Target, the FAD:protein FMN transferase of Amnimonas aquatica (possibly a single domain): MGEGAGVDDLAATLESLGVRDYLVGVAGSLRSLGRRPDGRTWQLAIEQPDGSGRPAQLLDLPAGGAISTSGSYRNYFEADGVRYSHTIDPSTGRPITHRGVSVTVVSPDPADVTLADAWATALNVLGPERGLALAEARGIAAYFIERTDDGFRSRHSSAFEPFLKH

Starting design, a 63-residue minibinder: MRIRIQLNINGQHVVVVAELPGERLRIEFEFFGRDGRLLRARLDLVRRDDVLRARATLEPVPR

A model of the two together, with the target as the first chain:
Amino acid sequence: MGEGAGVDDLAATLESLGVRDYLVGVAGSLRSLGRRPDGRTWQLAIEQPDGSGRPAQLLDLPAGGAISTSGSYRNYFEADGVRYSHTIDPSTGRPITHRGVSVTVVSPDPADVTLADAWATALNVLGPERGLALAEARGIAAYFIERTDDGFRSRHSSAFEPFLKH
Amino acid sequence: MRIRIQLNINGQHVVVVAELPGERLRIEFEFFGRDGRLLRARLDLVRRDDVLRARATLEPVPR
């Protein structure tokens, strides 16, 4: 779980050079502050889980923030028409059996990238049913992408609603 | 490991996307300082034990 620390160290290094307006990312974790040269906020998005690089959801983080995505879509296998993750549930010692493919956690505080990373990982282990319930109970801004028979669907916690860009 | 950087430095847009190929990567970019001199930034990224560390230097570009 070093992605958030790497993002923080990179951001601190850029700030030591006098940079006050940036978007920085290490793997699935990103941190942003300030604005683009045209005066608009940094463009942030949750990517489709199909590896295309296309956005599944654009995000509105006007003062900057922290984003971390945890995914298990590379680790699927199937048995008897059921897809299983390669990620092991530490509480049971067995593979994760839910249909979730990714969870993205956001915070409007750029300093929260490590916390967002930790929440995204935990929520991904729980899966969309239990993970969404926990995110609701704790006020975590979380966006879940799930595999369906026809493709993908998404659900998000109530706390995530302000960050949706349409 | 993908590294993504976008910066706004006095209206100058710097965009870097790179893969960390192993344990080390150097990223260099240039921009104009407030006095109009061209400056070069060097970012040295080092990964040890899954911890990424960054160091930077800034210097004028020779004429």
């Amino acid at each position: 779980m070093g992605e958030g620390a790497g993002v923080d160290d990179l951001a601190a290094t850029l700030e030591s050079l006098g940079v006050r307006d940036y978007l920085v990312g290490v793997a699935g974790s990103l941190r942003s502050l300030g604005r683009r040269p045209d005066g608009r906020t940094w463009q942030l998005a949750i990517e489709q889980p199909d590896g295309s690089g296309r956005p599944a959801q654009l995000l509105d983080l006007p003062a900057g923030g922290a984003i971390s995505t945890s995914g298990s879509y590379r680790n699927y296998f199937e048995a008897d028409g059921v897809r299983y993750s390669h990620t092991i549930d530490p509480s049971t010692g067995r593979p994760i059996t839910h249909r979730g493919v990714s969870v993205t956690v956001v915070s409007p505080d750029p300093a929260d990238v490590t916390l967002a990373d930790a929440w995204a990982t935990a929520l991904n282990v729980l899966g969309p049913e239990r993970g969404l319930a926990l995110a609701e109970a704790r006020g975590i801004a979380a966006y879940f992408i799930e595999r369906t028979d026809d493709g993908f669907r998404s659900r998000h916690s109530s706390a995530f609603e302000p960050f949706l860009k349409h | 490991m993908r590294i993504r950087i976008q910066l706004n430095i006095n209206g100058q847009h710097v965009v870097v996307v790179a893969e960390l190929p192993g344990e080390r990567l150097r990223i260099e970019f240039e921009f104009f300082g407030r006095d109009g001199r061209l400056l070069r930034a060097r970012l040295d990224l080092v990964r040890r034990d899954d911890v990424l560390r960054a160091r930077a230097t800034l210097e004028p570009v020779p004429r």

The site centres on a target strand running from Asp21 to Val26. The binder's first strand pairs with it through backbone hydrogen bonds, and binder Asn8 reaches target Arg35, Arg36, Pro37 and Trp42. The binder's fourth and fifth strands lie against a target helix carrying Asp9, Leu10, Thr13, Leu14 and Leu17.

All structures and shifts in binding here are computed predictions, untested by experiment. Each mutant is built on and compared with the current lead, initially the starting design.

Gln6→Lys + Leu7→Phe + Ala41→Thr + Ala54→Gly is expected to hurt badly, and yields no reliable model of the complex. In the current lead, Gln6 rests on target Trp42, and Leu7 sits among target Leu14, Val19 and Tyr22. A phenyl ring may crowd that hydrophobic patch and glycine may loosen the fifth strand, but their effects cannot be separated.

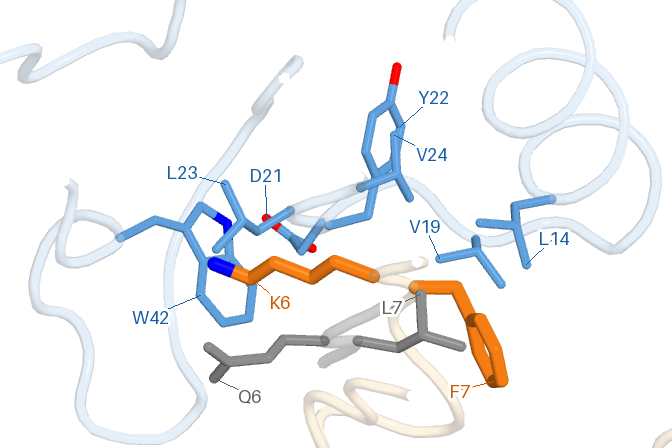
Gln6→Lys and Leu7→Phe are overlaid on the earlier pose, with old side chains gray, new ones orange and target residues, including Leu14, Tyr22 and Trp42, blue. Each close-up shows one of several predicted models, with close polar atoms joined by dashes; the discussion ignores those that don't recur across predictions.

Arg4→Asn + Ile9→Val + Ala41→Glu is expected to hurt considerably. Binder Asn4 keeps the backbone pairing with target Gly25 but loses arginine's hydrogen bond to target Ala27, and the shorter Val9 only grazes target Val19. Binder Glu41 brings a charge near target Leu14. The binder shifts, and its Leu7 and Leu43 both lose hydrophobic packing.

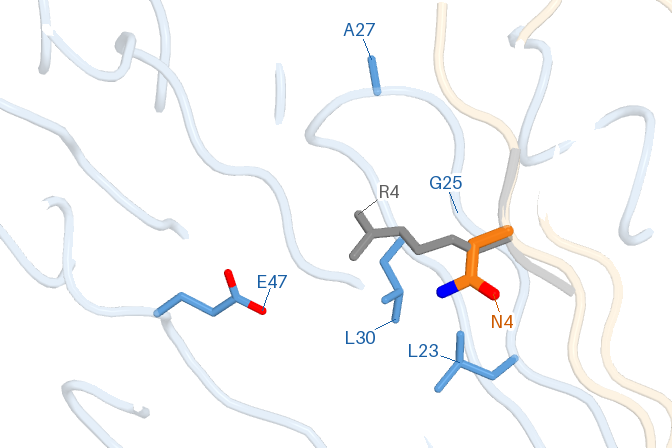
Arg4→Asn is shown beside target Leu23, Gly25 and Ala27.

Together, Met1→Val + Arg4→Asp + Leu45→Phe + Leu52→Met are expected to hurt severely. The mutant cannot be placed with confidence. Binder Met1 and Leu52 both cover target Val26 in the current lead, so changing both may spoil that fit. Aspartate could also be unwelcome near target Glu47.

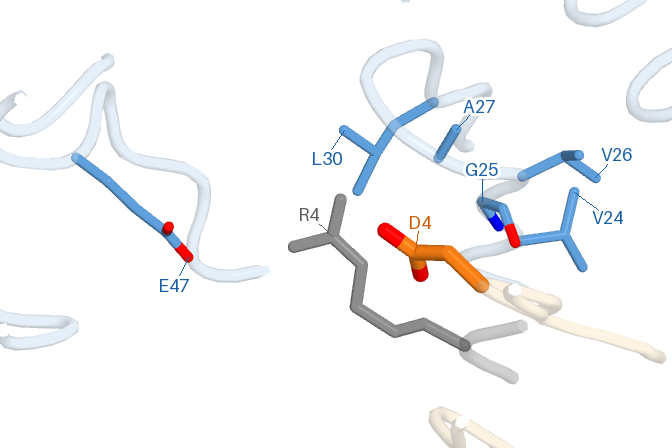
Arg4→Asp is laid onto the earlier pose near target Val26, Ala27 and Glu47.

Gln6→Ile + Gly11→Val + Leu43→Trp + Ala54→Met is expected to hurt a great deal, leaving the binding mode uncertain. The original Leu43 meets target Leu14, and Ala54 fits against target Leu10 and Thr13. Much larger side chains there plausibly push the binder's sheet off the helix.

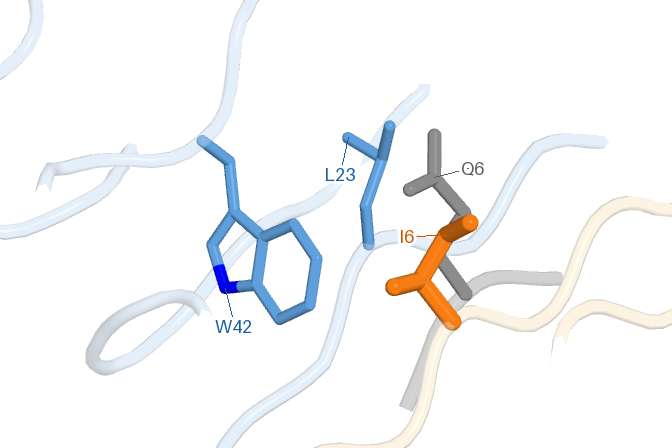
Gln6→Ile appears on the earlier pose with target Leu23 and Trp42.

The combination Ile3→Leu + Asn8→Arg + Arg53→Thr is expected to hurt sharply. No dependable structure emerges, so only the old contacts offer clues. Binder Asn8 hydrogen-bonds to the backbone of target Arg35 and Arg36 while nestling against Pro37 and Trp42. A long arginine probably cannot reproduce that compact amide's geometry.

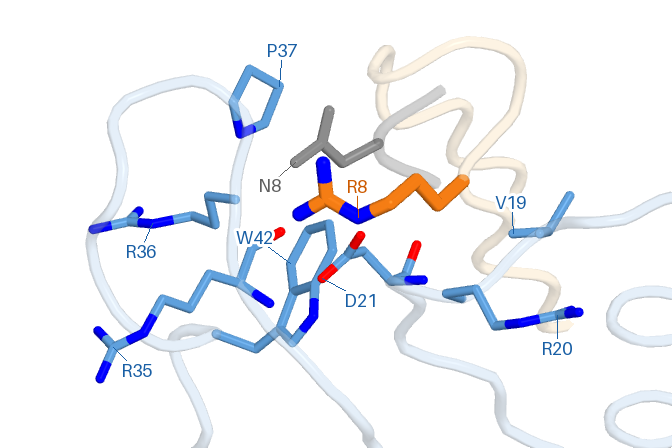
Asn8→Arg is overlaid on the earlier pose among target Asp21, Arg35, Arg36, Pro37 and Trp42.

His13→Trp + Glu30→Asp + Gly33→Glu + Ala54→Ser is expected to help, and becomes the current lead. Binder His13 lay on target Pro37, and the broader tryptophan covers Arg36 as well. Binder Ser54 gives up alanine's packing on target Leu10, but keeps the backbone hydrogen bonds to target Asp9 and Thr13 and adds hydroxyl bonds to both. Either mutation could explain the gain. Binder positions 30 and 33 make no lasting contact with the target.

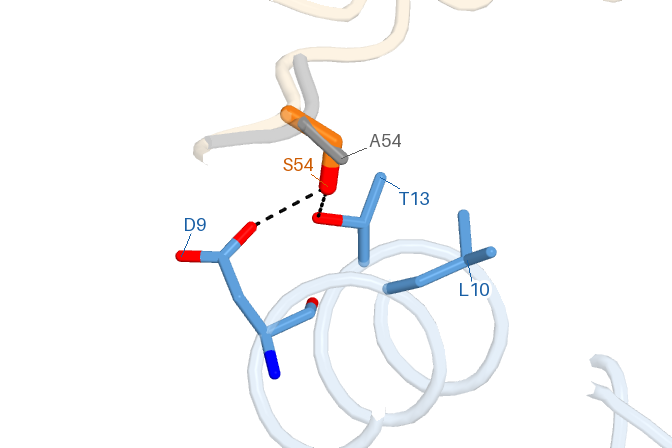
Ala54→Ser is shown with target Asp9, Leu10 and Thr13.

Arg2→Lys + Arg4→Lys + Arg47→Glu is expected to hurt. The lysines preserve both the positive charge and the backbone pairing with target Ala27 and Gly25, and binder position 47 has no stable contact before or after. The contacts do not account for this result.

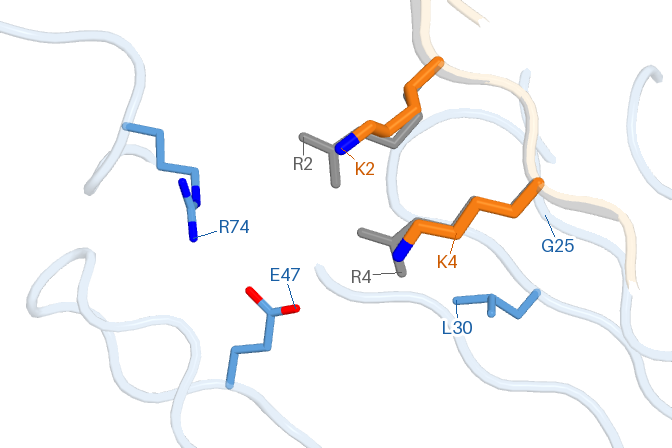
Arg4→Lys and Arg2→Lys are drawn near target Gly25, Glu47 and Arg74.

As a set, Gln6→Pro + Asn8→Asp + Trp13→Leu + Ser54→Val is expected to hurt heavily, and gives no trustworthy pose. Proline lacks the backbone NH used in strand pairing, here with target Leu23. Aspartate removes the side-chain donor of binder Asn8, leucine offers target Arg36 and Pro37 less surface, and valine has no hydroxyl for the helix. Any of these could contribute.

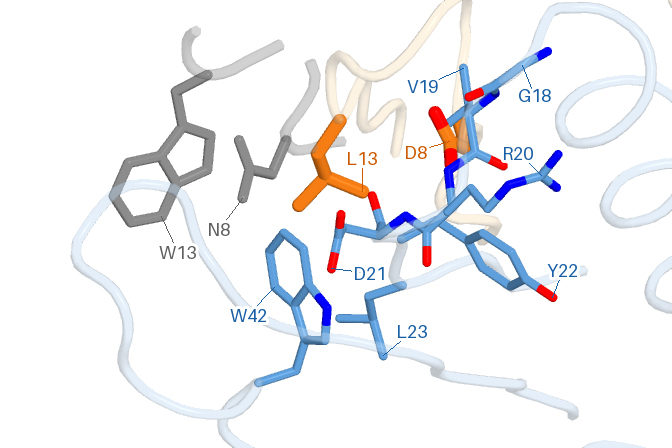
Asn8→Asp and Trp13→Leu are set on the earlier pose with target Asp21, Tyr22 and Trp42.

Gln6→Met + Asn8→Lys + Asp50→His is expected to hurt greatly. Binder Lys8 still pairs with and leans on target Asp21, but loses asparagine's bonds to the Arg35 and Arg36 backbone and its packing on Arg36, Pro37 and Trp42. Binder Met6 trades side-chain contact with target Leu23 for Pro37, and position 50 stays marginal. Losing Asn8 looks the likeliest cause, though it is not isolated.

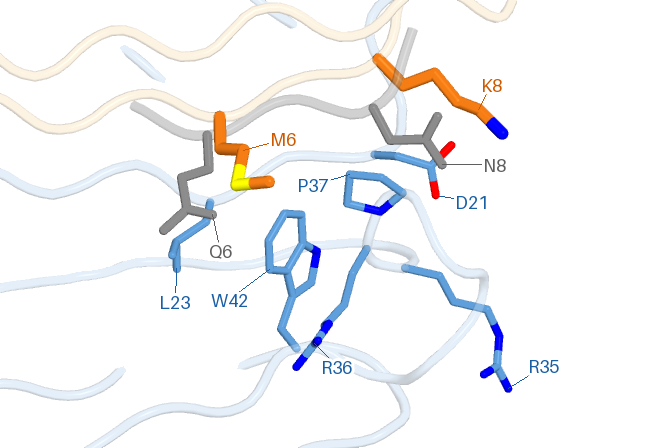
Asn8→Lys and Gln6→Met are shown among target Asp21, Leu23, Arg36, Pro37 and Trp42.

The mutations Ile9→Met + Asp50→Met + Ser54→Asn + Arg55→Ser are expected to hurt. Binder Asn54 still touches target Thr13, but the hydrogen bonds to Asp9 and Thr13 disappear, suggesting that polarity alone is not enough here. Binder Met9 keeps contact with target Val19, while binder Leu7 loses it and Asn8 comes away from target Trp42.

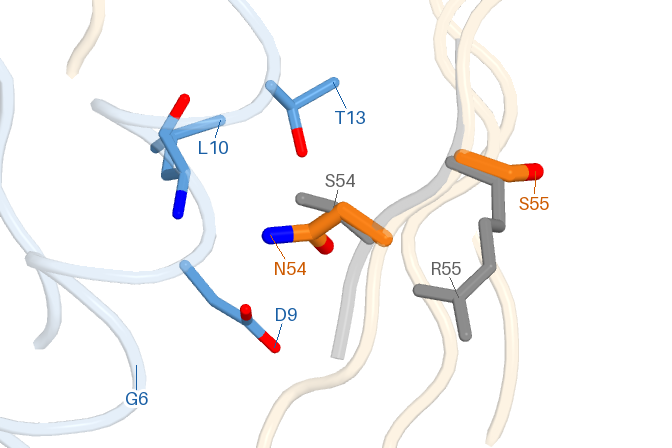
Ser54→Asn and Arg55→Ser appear beside target Asp9, Leu10 and Thr13.

Ile3→Val + Gln6→Met + Leu58→His is expected to hurt substantially. The smaller Val3 no longer reaches target Val26, and His58 only brushes target Leu17, where leucine packed. Binder Met6 retains glutamine's contacts. Elsewhere, binder Leu7 leaves target Tyr22, and Asn8 loses its packing on target Asp21 and its bond to Arg35, so the first strand seems less well seated.

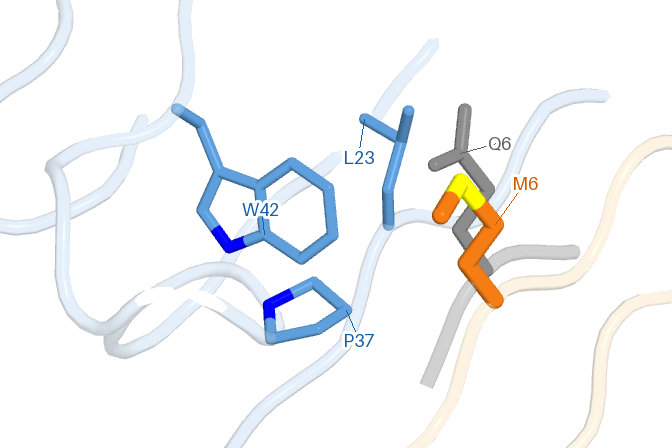
Gln6→Met is drawn with target Leu23, Pro37 and Trp42.

Combining Leu7→Met + Arg55→Ala + Ala56→Tyr + Leu58→Met is expected to hurt badly. Binder Tyr56 adds contact with target Thr13, but Met7 loses target Tyr22. The binder moves, and its Asn8 no longer bonds to the backbone of target Arg35 or Arg36. Extra bulk against the helix may be levering the binder out of position.

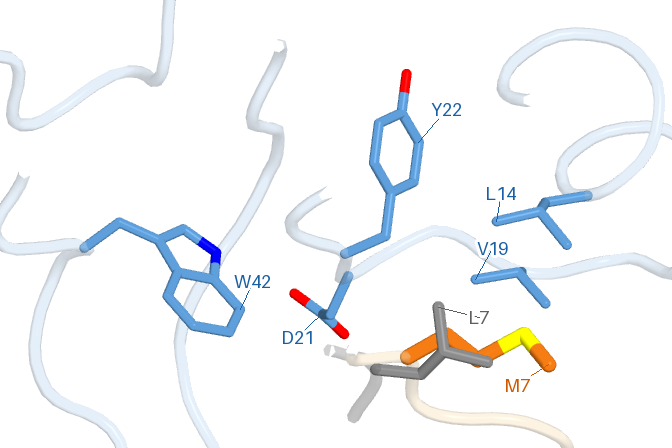
Leu7→Met is shown among target Leu14, Val19 and Tyr22.

Met1→Glu + Ile3→Met + Ile5→Leu + Asn8→Asp is expected to hurt severely, with no convincing placement on the target. In the current lead, Met1 and Ile3 cover target Val26, and Ile5 meets target Leu10. The mutant reshapes this hydrophobic face and adds a charge to it. Binder Asp8 also puts an acid beside target Asp21, which probably repels it.

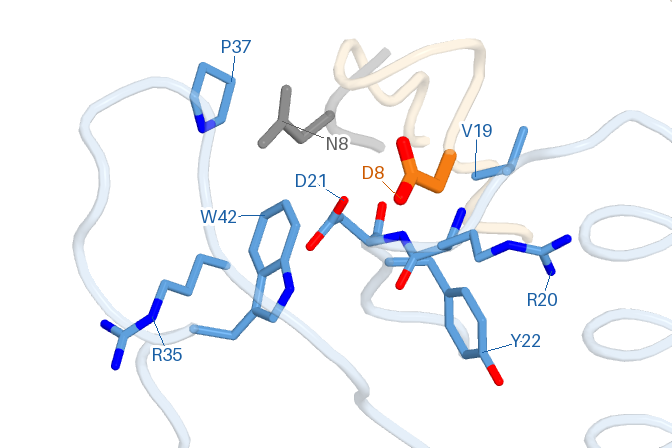
Asn8→Asp is overlaid on the earlier pose near target Asp21, Arg35, Pro37 and Trp42.

The mutant Leu7→Met + Asp50→Phe + Leu52→Glu + Ala56→Asn is expected to hurt a great deal. Its pose is unresolved. Binder Leu52 ordinarily lies against target Gly6 and Val26, and Ala56 against target Leu17. Charged or polar replacements are probably a poor match for these nonpolar partners.

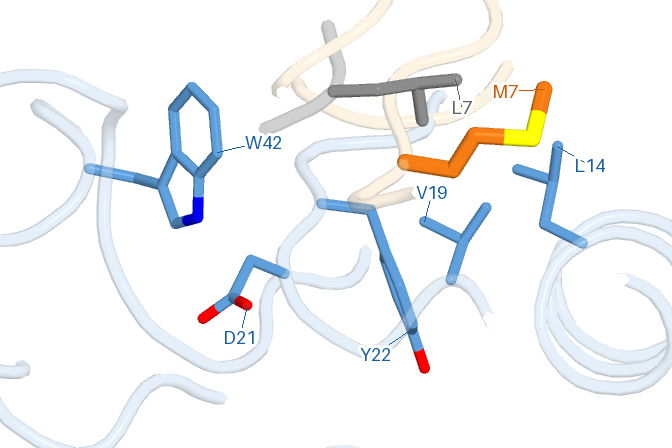
Leu7→Met is laid onto the earlier pose beside target Leu14, Val19 and Tyr22.

Ile3→Arg + Arg4→Gln + Gln6→Met + Gly11→Phe is expected to hurt heavily, and no firm complex is predicted. Arginine puts a charge where binder Ile3 meets target Val26. Binder Gly11 lies in a loop close to target Pro37, where phenylalanine might strain the turn. Neither explanation is tested alone.

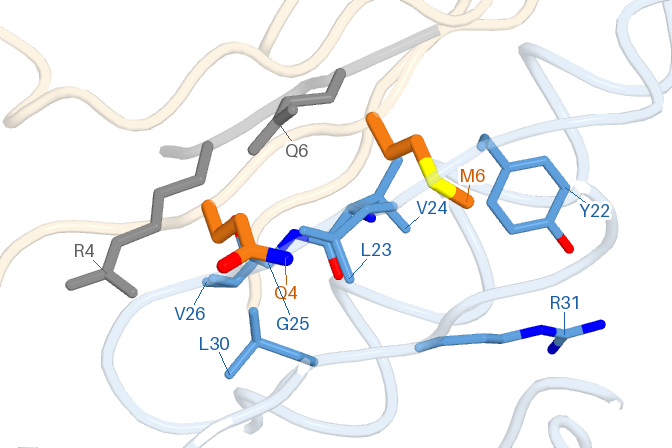
Arg4→Gln and Gln6→Met appear on the earlier pose along target Leu23, Val24, Gly25 and Val26.

Together, Val16→Thr + Ala18→Pro + Leu20→Met are expected to help, and are carried into the current lead. None of these positions keeps contact with the target before or after. Elsewhere, binder Arg2 gains a salt bridge with target Glu47. Proline may stiffen its loop and influence the nearby binder structure, but the contacts do not show how the bridge arises or which mutation matters.

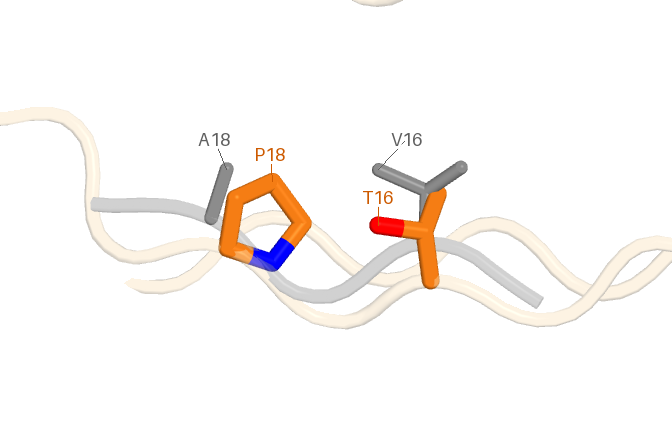
Val16→Thr and Ala18→Pro are shown with no target residue near enough to draw.

Met1→His + Arg4→Met + Arg53→Tyr is expected to hurt sharply. Binder His1 gives up target Val26, and Met4 packs against target Phe77 in place of Leu23. The pose shifts, breaking the salt bridge from binder Arg2 and parting binder Ile3 from target Val26 and binder Leu52 from target Gly6. The new contact appears too little to offset these losses.

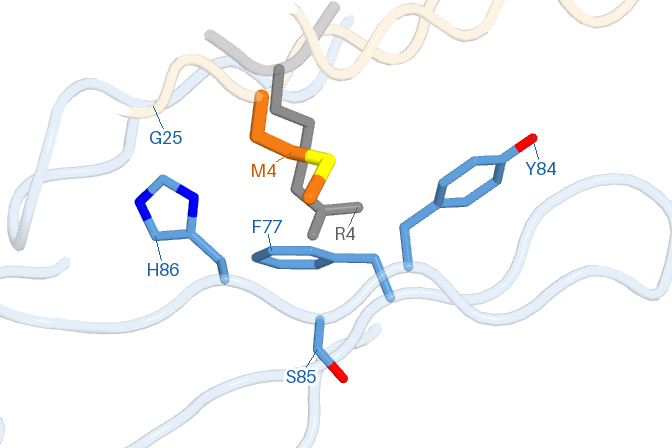
Arg4→Met is shown near target Gly25, Phe77 and His86, with the old binder laid onto the new pose.

Arg2→His + Ile3→Trp + Arg4→Tyr + Arg53→Lys is expected to hurt greatly. The interface nonetheless spreads: binder Trp3 adds target Leu10, and Tyr4 lies against target Gly25, Ala27, Phe77 and His86, hydrogen-bonding to the last. Binder His2 also reaches target His86, but the salt bridge to target Glu47 is gone. That loss may matter, though the contacts do not readily explain so large a drop. The current lead stands.

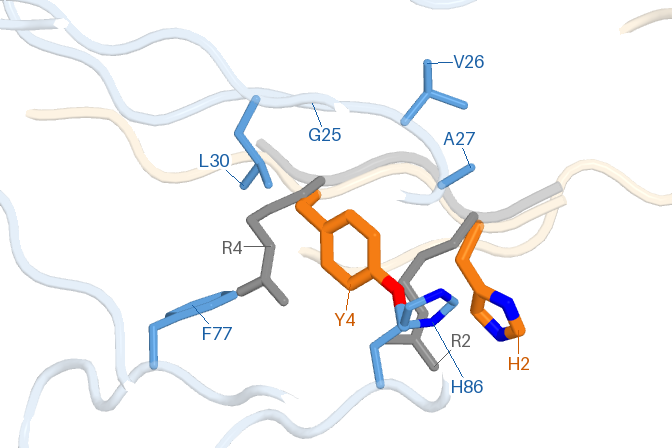
Arg4→Tyr and Arg2→His are shown near target Ala27, Phe77 and His86, with the old binder laid onto the new pose.

The best design overall carries His13→Trp + Val16→Thr + Ala18→Pro + Leu20→Met + Glu30→Asp + Gly33→Glu + Ala54→Ser. Relative to the start, these mutations are expected to help greatly, and the interface is modelled with confidence.

Final sequence: MRIRIQLNINGQWVVTVPEMPGERLRIEFDFFERDGRLLRARLDLVRRDDVLRSRATLEPVPR

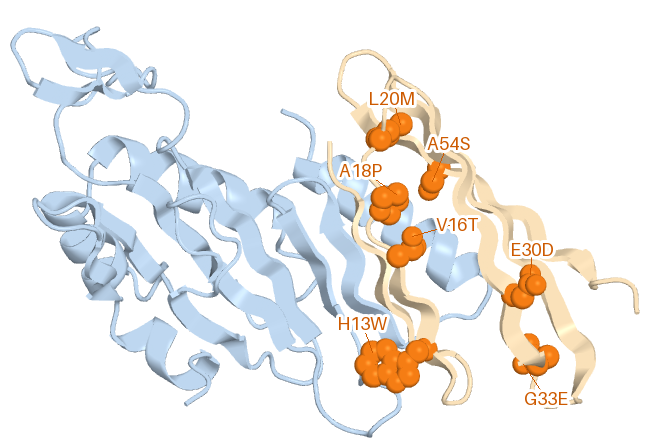
The final complex has the target in pale blue, the binder in pale orange and side chains that differ from the start as orange spheres.

The predictions favor a binder whose backbone at positions 2, 4, 6 and 8 pairs with target Ala27, Gly25, Leu23 and Asp21. Side-chain preferences are inferred, since every mutant changes several residues. The favored hydrophobic face is aliphatic: binder Met1, Ile3 and Leu52 around target Val26, Ile5 on target Leu10, and Leu7, Ile9 and Leu43 over the patch formed by target Leu14, Val19 and Tyr22.

Around target Arg36, Pro37 and Trp42, they favor the short amide of Asn8, flanked by Gln6 and a broad aromatic at position 13. Against the helix they favor small residues, with Ser54 bonding to target Asp9 and Thr13 and Ala56 on target Leu17. Arginine is preferred at position 2, where it can reach target Glu47, and at position 4. The predictions disfavor replacing Asn8, putting charge on the hydrophobic face, adding bulk against the helix, and trading established contacts for new ones around target Phe77 and His86.